# Minibinder swaps against a GCN5-related N-acetyltransferase

The target, a GCN5-related N-acetyltransferase from Cytophagales: MKIEQVPLDLVWQIRHEVMWPNHPVDFVKVAEDLDGTHWGLMVGDECVSVISVFENGSEAQFRKFATLEKEQGKGYGSELLAFVLERLRQKGTKRIWCNARAEKTGFYRRFGMVETAHVFEKEGIAYVVMEIIH

The starting binder, 87 residues long: GPNVEDLLDPEQLEKVKQSPEFMRFLRELQRALDFMERRRLGNDPASQRLKKRIRRRLLEMGEDFDGDPELRSIFNFLMIQVFNNPQ

A model of the two together, with the target as the first chain:
């Protein structure tokens, strides 16, 4: 098992499979991906989990965190997120944040993230901005 | 050099022509392509840094289209066609 930067084509493949399997691949591609750093967790030759990181000044946002359904529950997502958070901390990033589904805040709290006052709804799903401030 | 409008099918072209904001984006994207072609920007580090600066400026225009899923989709497609095509 290893974590490495992965090409956008692989990120888009994993996002498509996990998040939007019944849509064309182009549906999951966003132009902002061009400006991100994309990490994947590899088990052998297979990428099983991906996450995208977008840095702006002393802040960073992560998005589109996805683990293959058949590989969920094995800790791969947790290892990938922990790696990204530690790497950003070591680079001196002052604020790391994400748009967390409200039902998933417990997961992110285990990594030291806290809920902010920013809440919103998108397509019927409740979200809260979660962050780590260093 | 290449014309960015040629990347769109007729339905997409009709849709984007109804948006002054999108037409402004198309003009800026075309100017960026013409500039990068004239300068013959390749994969060397200096060219990549300049391409990244240009790309970032254009990416900022995308917020104008967040309210229209079809325009946002076309924006994504064009940016990726222009900037995610290594030499």
């Amino acid at each position: 098992m290893k974590i490495e930067q992965v090409p956008l084509d692989l990120v888009w493949q994993i996002r498509h499979e996990v998040m939007w399997p019944n849509h064309p691949v182009d549906f999951v591609k966003v132009a902002e991906d061009l400006d991100g750093t994309h990490w994947g967790l590899m088990v052998g030759d297979e990428c099983v989990s991906v996450i995208s990181v977008f840095e702006n000044g002393s802040e960073a946002q992560f998005r589109k965190f996805a683990t293959l359904e058949k590989e969920q529950g094995k800790g791969y997502g947790s290892e990938l997120l922990a790696f990204v958070l530690e790497r950003l901390r070591q680079k001196g990033t002052k604020r790391i944040w994400c748009n967390a589904r409200a039902e998933k805040t417990g997961f992110y709290r285990r990594f030291g993230m806290v809920e902010t006052a920013h809440v919103f709804e998108k397509e019927g799903i409740a979200y809260v901005v979660m962050e780590i401030i260093h | 050099g290449p014309n960015v409008e040629d990347l769109l099918d007729p339905e997409q072209l009709e849709k984007v022509k109804q948006s002054p904001e999108f037409m402004r984006f198309l003009r800026e994207l075309q100017r960026a392509l013409d500039f990068m072609e004239r300068r013959r920007l390749g994969n060397d580090p200096a060219s990549q840094r300049l391409k990244k600066r240009i790309r970032r400026r254009l990416l900022e225009m995308g917020e104008d289209f967040d309210g229209d899923p079809e325009l946002r989709s076309i924006f994504n497609f064009l940016m990726i066609q222009v900037f995610n095509n290594p030499q």

The site centers on the target's Lys29 and Val30, in a loop, and Ala31, Glu32, Leu34 and Asp35, in a helix, with Trp12 alongside. The binder meets it with helices 3 and 4 and the loop that follows. All structures here are computed, so every effect on binding is a prediction rather than a measurement.

Each variant is made from the best design so far, the incumbent, and compared with it. Swaps always refer to binder residues.

## Helices 3 and 4

Q: Binder Arg55 forms a salt bridge with target Asp35 and hydrogen-bonds to the Leu34 backbone. Phe75 rests on target Ala31, and Asn76 bonds to the Lys29 and Ala31 backbone. What do R55Y, F75D and N76P do?

A: They are predicted to weaken binding greatly, and no reliable pose emerges. Tyrosine lacks the positive charge, aspartate replaces a hydrophobic contact, and proline disrupts helices, so any could be responsible.

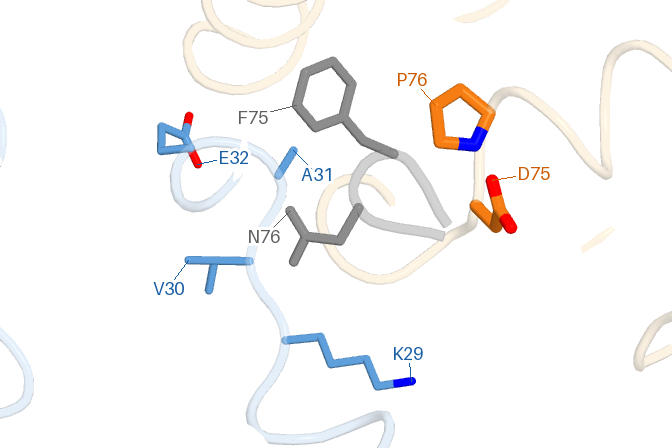
N76P and F75D, overlaid on the earlier pose near target Lys29 to Glu32, with old side chains gray, new ones orange and target residues blue. Each close-up shows one of several predicted models, with close polar atoms joined by dashes; only those that persist from model to model count as bonds in the text.

Q: Binder Leu59 lies against target Ala31, Glu32 and Asp35. What if L59F is paired with N76Q, at the backbone-bonding asparagine?

A: By the model, this variant is far less likely to bind. Its placement is uncertain; both side chains grow, perhaps crowding a close fit.

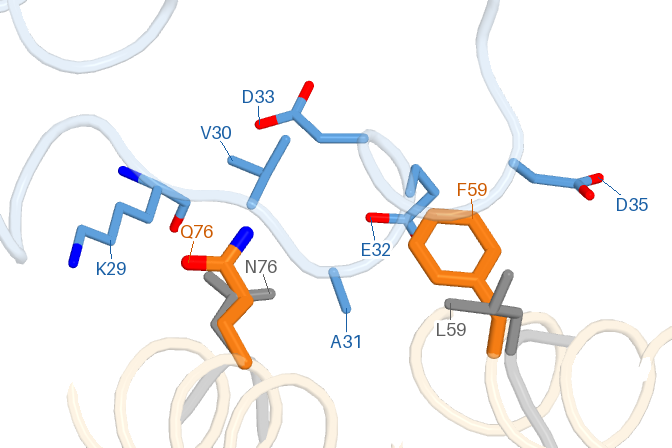
N76Q and L59F on the earlier pose, beside target Lys29 to Asp33 and Asp35.

## Position 84 and the adjoining helices

Q: Binder Asn84, in the loop after helix 4, touches target Leu34, while Arg24 in helix 2 has no steady contact. How do R24A and N84H fare?

A: The pair is predicted to improve binding and becomes the incumbent. His84 packs against target Leu8 and Trp12 and hydrogen-bonds to Asp9, while Ala24 stays clear. A ring with a polar edge plausibly suits this mixed patch, though neither swap is tested alone.

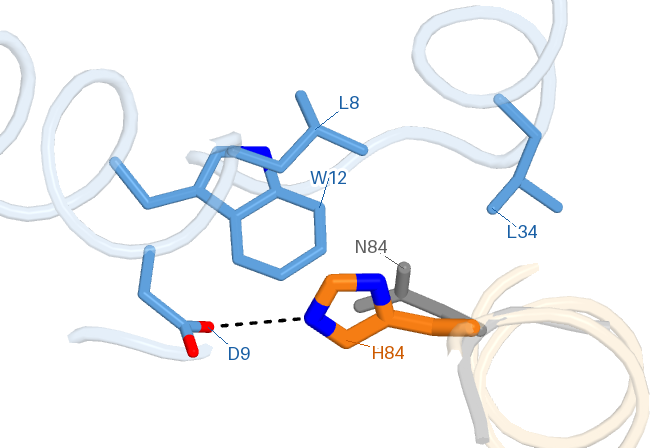
N84H with target Leu8, Asp9, Trp12 and Leu34.

Q: Binder Phe35 makes no lasting contact, Arg55 holds target Leu34 and Asp35, and Asn76 now touches Val30 and bonds to the Ala31 backbone. What follows from F35R, R55M and N76R?

A: Affinity is expected to fall sharply, with no dependable pose. Methionine cannot form the salt bridge, and arginine may be too long for position 76.

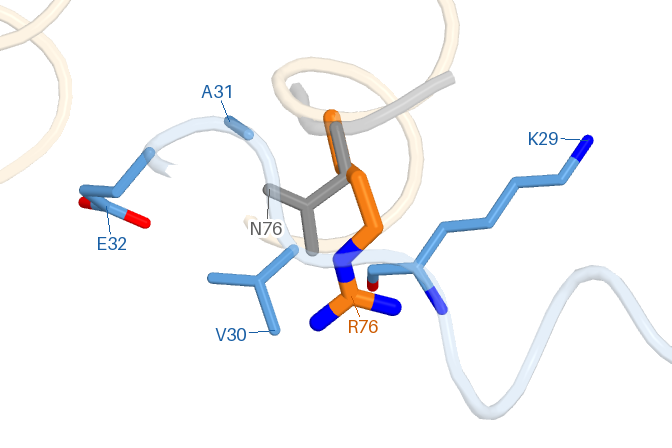
N76R beside target Lys29 to Glu32.

Q: Binder Leu59 covers target Ala31, Glu32 and Asp35, Arg72 forms a salt bridge with Glu32, and His84 meets Leu8, Asp9 and Trp12. What about L59F, R72V and H84V?

A: Together they are predicted to impair binding severely, and the model cannot settle on a placement. Valine supplies neither the charge at 72 nor the hydrogen bond at 84, and Phe59 may add crowding.

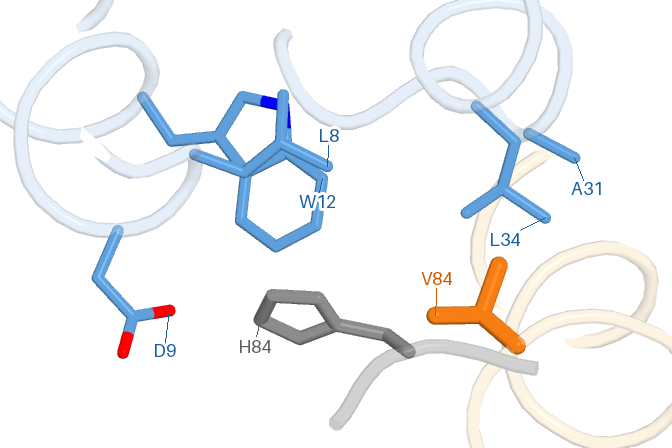
H84V near target Leu8, Asp9, Trp12 and Leu34.

Q: Binder Phe75 sits on target Ala31, His84 bonds to Asp9, and Pro86 only grazes Asp9. How does the design respond to F75M, H84G and P86Q?

A: It is much less likely to bind, by the model, and has no convincing pose. Adding glycine and removing proline may loosen the loop, while both aromatic contacts are lost.

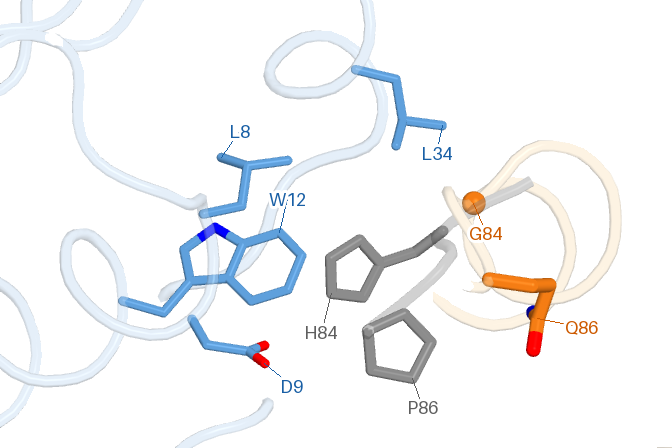
H84G and P86Q near target Leu8, Asp9, Trp12 and Leu34.

## Helix 4 and the end loop

Q: Binder Arg72 pairs with target Glu32, and Asn76 bonds to the Ala31 backbone. What is the effect of R72N with N76V?

A: A large loss of affinity is expected. The pose is unresolved, but asparagine has no charge and valine's side chain cannot hydrogen-bond, so both polar links are probably compromised.

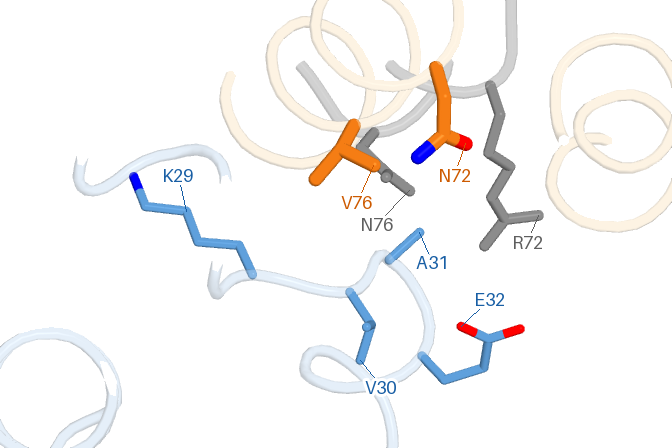
N76V and R72N facing target Lys29 to Glu32.

Q: With the same contacts to target Glu32 and Ala31 as the starting point, what do R72K and N76W do?

A: These swaps are also predicted to weaken binding greatly, leaving no trustworthy pose. Lysine keeps the charge, so bulky tryptophan is the likelier cause, although lysine's shorter reach could matter.

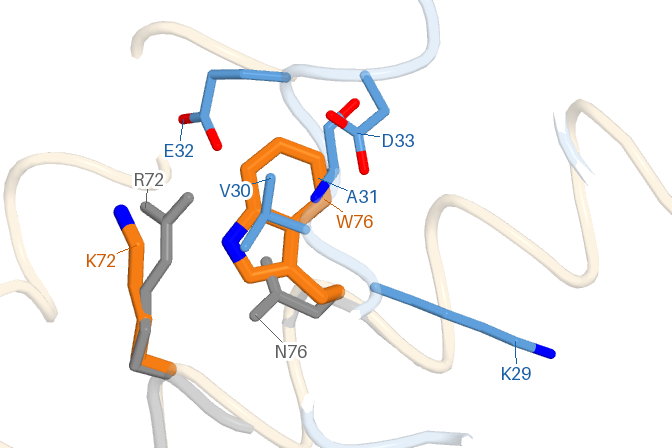
N76W and R72K on the earlier pose, beside target Lys29 to Asp33.

Q: Binder Leu50 and Arg57, in helix 3, have no steady target contact, while His84 engages Leu8, Asp9 and Trp12. What comes of L50R, R57K and H84Y?

A: This variant is expected to enhance affinity, and all three swaps carry into the new incumbent. Tyr84 packs against target Leu8, Asp9, Trp12 and Leu34, still hydrogen-bonding to Asp9. Its larger ring probably covers the patch better. Arg50 and Lys57 remain off the interface, though they could contribute indirectly.

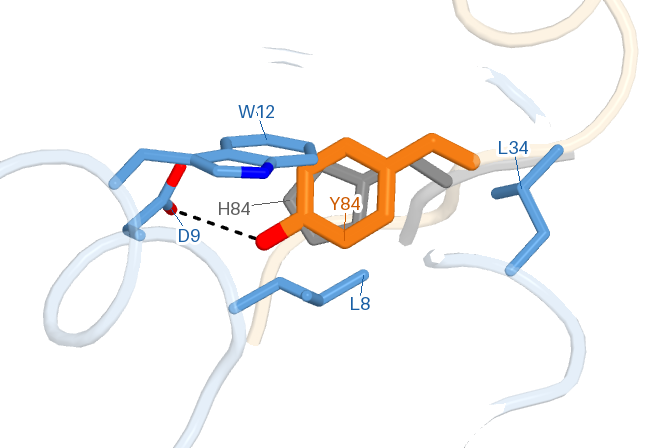
H84Y among target Leu8, Asp9, Trp12 and Leu34.

## Around the target's Ala31

Q: Binder Arg56 forms a salt bridge with target Asp35, Met79 touches Ala31, and Ile80 lies against Trp12 and Lys29. What happens with R56Q, M79R and I80L?

A: The model predicts severely impaired binding and cannot place the binder reliably. Likely costs are the missing salt bridge and a charge facing nonpolar Ala31; leucine's different shape may add to them.

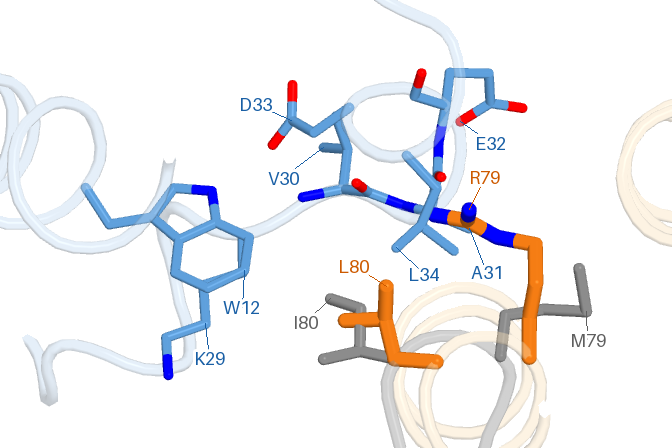
I80L and M79R on the earlier pose, near target Trp12 and Lys29 to Leu34.

Q: Binder Leu59 and Met79 both contact target Ala31, with Leu59 also reaching Glu32 and Asp35, and Pro86 skims Asp9. How do L59H, M79E and P86V compare?

A: They are predicted to weaken binding substantially. His59 hydrogen-bonds to target Glu32, Glu79 touches Ala31 but brings its negative charge close to Glu32, and Val86 makes no steady contact. The binder shifts toward target His23, Pro24 and Phe27, losing Arg55's hold on Leu34 and Arg56's salt bridge. Repulsion and poorer hydrophobic packing may drive the move.

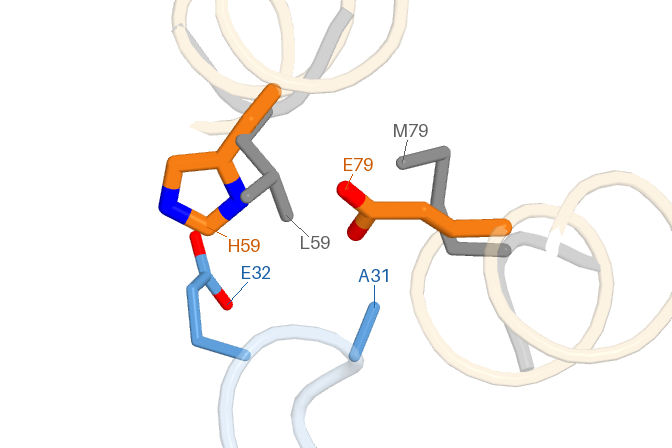
L59H and M79E at target Ala31 and Glu32, with the old binder laid onto the new pose.

Q: Binder Glu60, in helix 3, is out of steady contact, and Asn76 meets target Val30 and the Ala31 backbone. What do E60A and N76D do?

A: Predicted binding is about the same, so the incumbent stays. Asp76 keeps both contacts, probably because it shares asparagine's size and shape. It does sit near the like charge of target Glu32, and binder Leu59 loses touch with that residue.

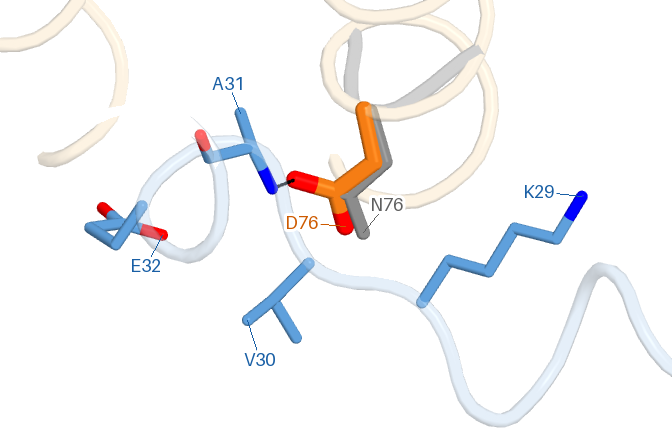
N76D beside target Lys29 to Glu32.

Q: The binder's own Asp9 has no steady contact, Asn76 bonds to target Ala31, and Tyr84 bonds to the target's Asp9. What results from D9N, N76R and Y84F?

A: Binding is far less likely, by the model, and no clear pose is found. Phenylalanine lacks the hydrogen-bonding hydroxyl, but Arg76 has appeared in another poor variant, so the hydroxyl's value remains uncertain.

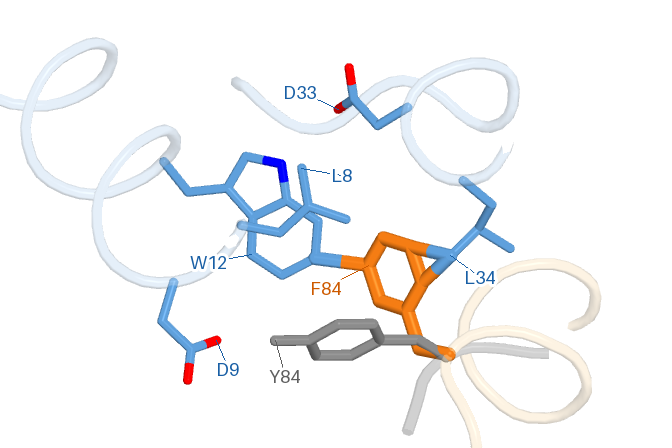
Y84F near target Leu8, Asp9, Trp12 and Leu34.

Q: Binder Arg72 pairs with target Glu32, Met79 rests on Ala31, and Phe83 on Leu34. What about R72L, M79A and F83W?

A: They are expected to reduce affinity greatly. Leu72 has no steady contact, Ala79 still touches Ala31, and Trp83 only brushes Leu34. Binder Arg56 also loses its salt bridge, and Leu59 its contacts with Glu32 and Asp35, suggesting that helix 3 sits less snugly.

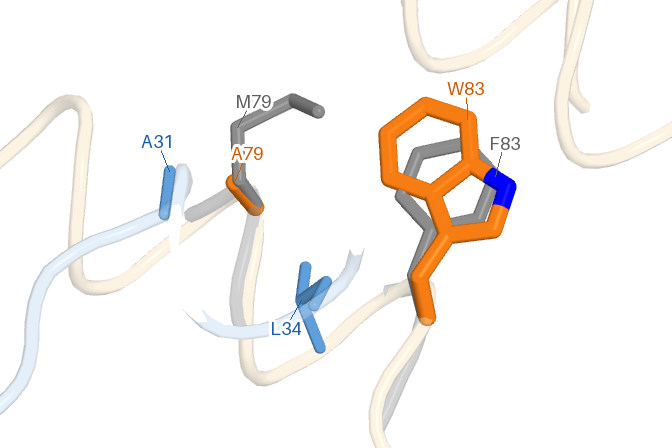
M79A and F83W opposite target Ala31 and Leu34.

## Across the binder's helices

Q: Neither binder Phe35, in helix 2, nor Leu41, in a loop, steadily touches the target. How do F35V and L41M fare?

A: Expected affinity is essentially unchanged, and the incumbent remains. Both positions stay hydrophobic and out of contact, which probably explains the tolerance.

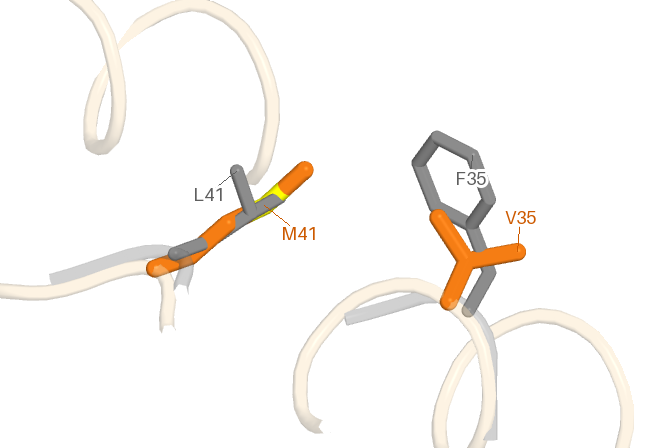
F35V and L41M, with no target residue close enough to draw.

Q: Binder Arg56 pairs with target Asp35, and Ile80 packs against Trp12 and Lys29. What do R56Q and I80T do?

A: The prediction is much weaker binding, without a credible pose. Glutamine gives up the charge, and threonine offers Trp12 less hydrophobic surface. Both variants with R56Q fare badly, but both also alter Ile80, so the effects cannot be separated.

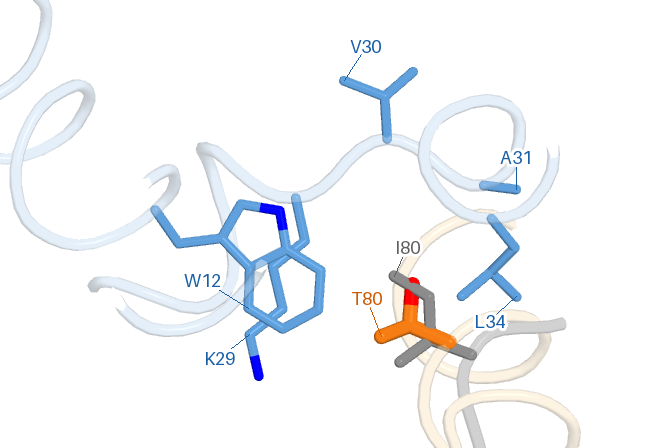
I80T near target Trp12, Lys29, Val30, Ala31 and Leu34.

Q: In helix 3, binder Lys52 makes glancing contact with target Asp35, and Asp64 has no steady partner. What follows from K52R and D64A?

A: The variant is about as likely to bind as the incumbent, by the model, and is not adopted. Neither new residue holds a contact, suggesting that the Lys52 contact matters little.

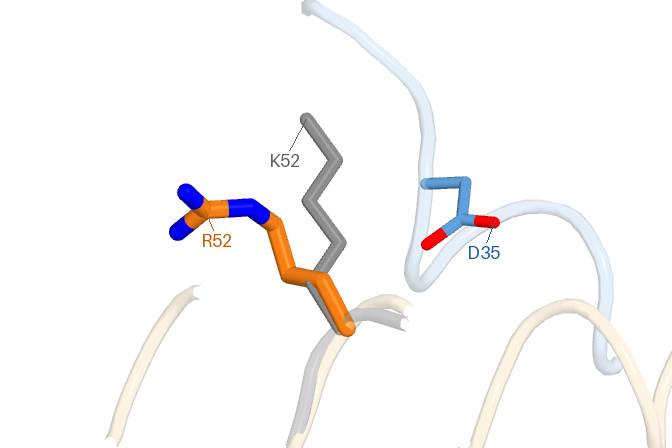
K52R with target Asp35.

Q: Binder Val16, in helix 1, has no regular contact, while Asn76 touches target Val30 and bonds to Ala31. What do V16A and N76D produce?

A: No real change in binding is predicted, and the incumbent stands. Asp76 again keeps these contacts despite nearby Glu32, and Leu59 again loses its Glu32 contact. Size and shape seem to matter more than neutrality here.

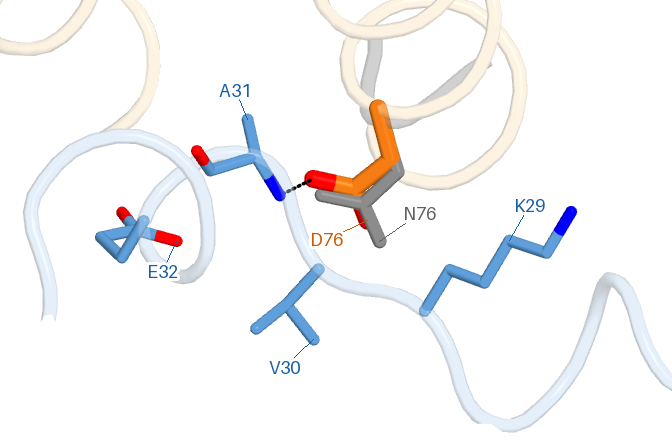
N76D facing target Lys29 to Glu32.

## What the target wants

The best design carries R24A, L50R, R57K and N84Y: GPNVEDLLDPEQLEKVKQSPEFMAFLRELQRALDFMERRRLGNDPASQRRKKRIRRKLLEMGEDFDGDPELRSIFNFLMIQVFYNPQ

It is predicted to bind far more strongly than the start, with a confidently modeled interface.

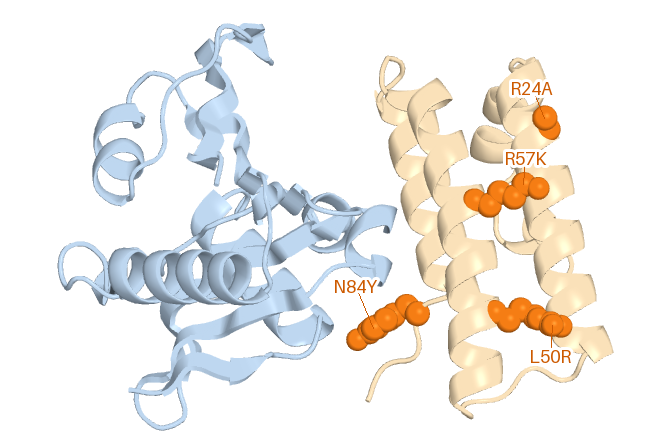
The final complex, with the target pale blue, the binder pale orange and side chains that differ from the start as orange spheres.

The predictions favor binder arginines at 55 and 56 for target Asp35, and at 72 for Glu32. They favor hydrophobic packing from Leu59, Phe75 and Met79 around target Ala31, from Ile80 on Trp12 and Lys29, and from Phe83 on Leu34. Position 76 appears to need a short polar side chain, asparagine or aspartate, that bonds to the Ala31 backbone. At 84, the predictions favor a ring that covers Leu8 and Trp12 while hydrogen-bonding to Asp9, with tyrosine in the best design.

They argue against removing those arginines, charging the residues that pack on Ala31, or putting bulky or nonpolar side chains at 76. Because every variant combines swaps, these preferences remain inferences.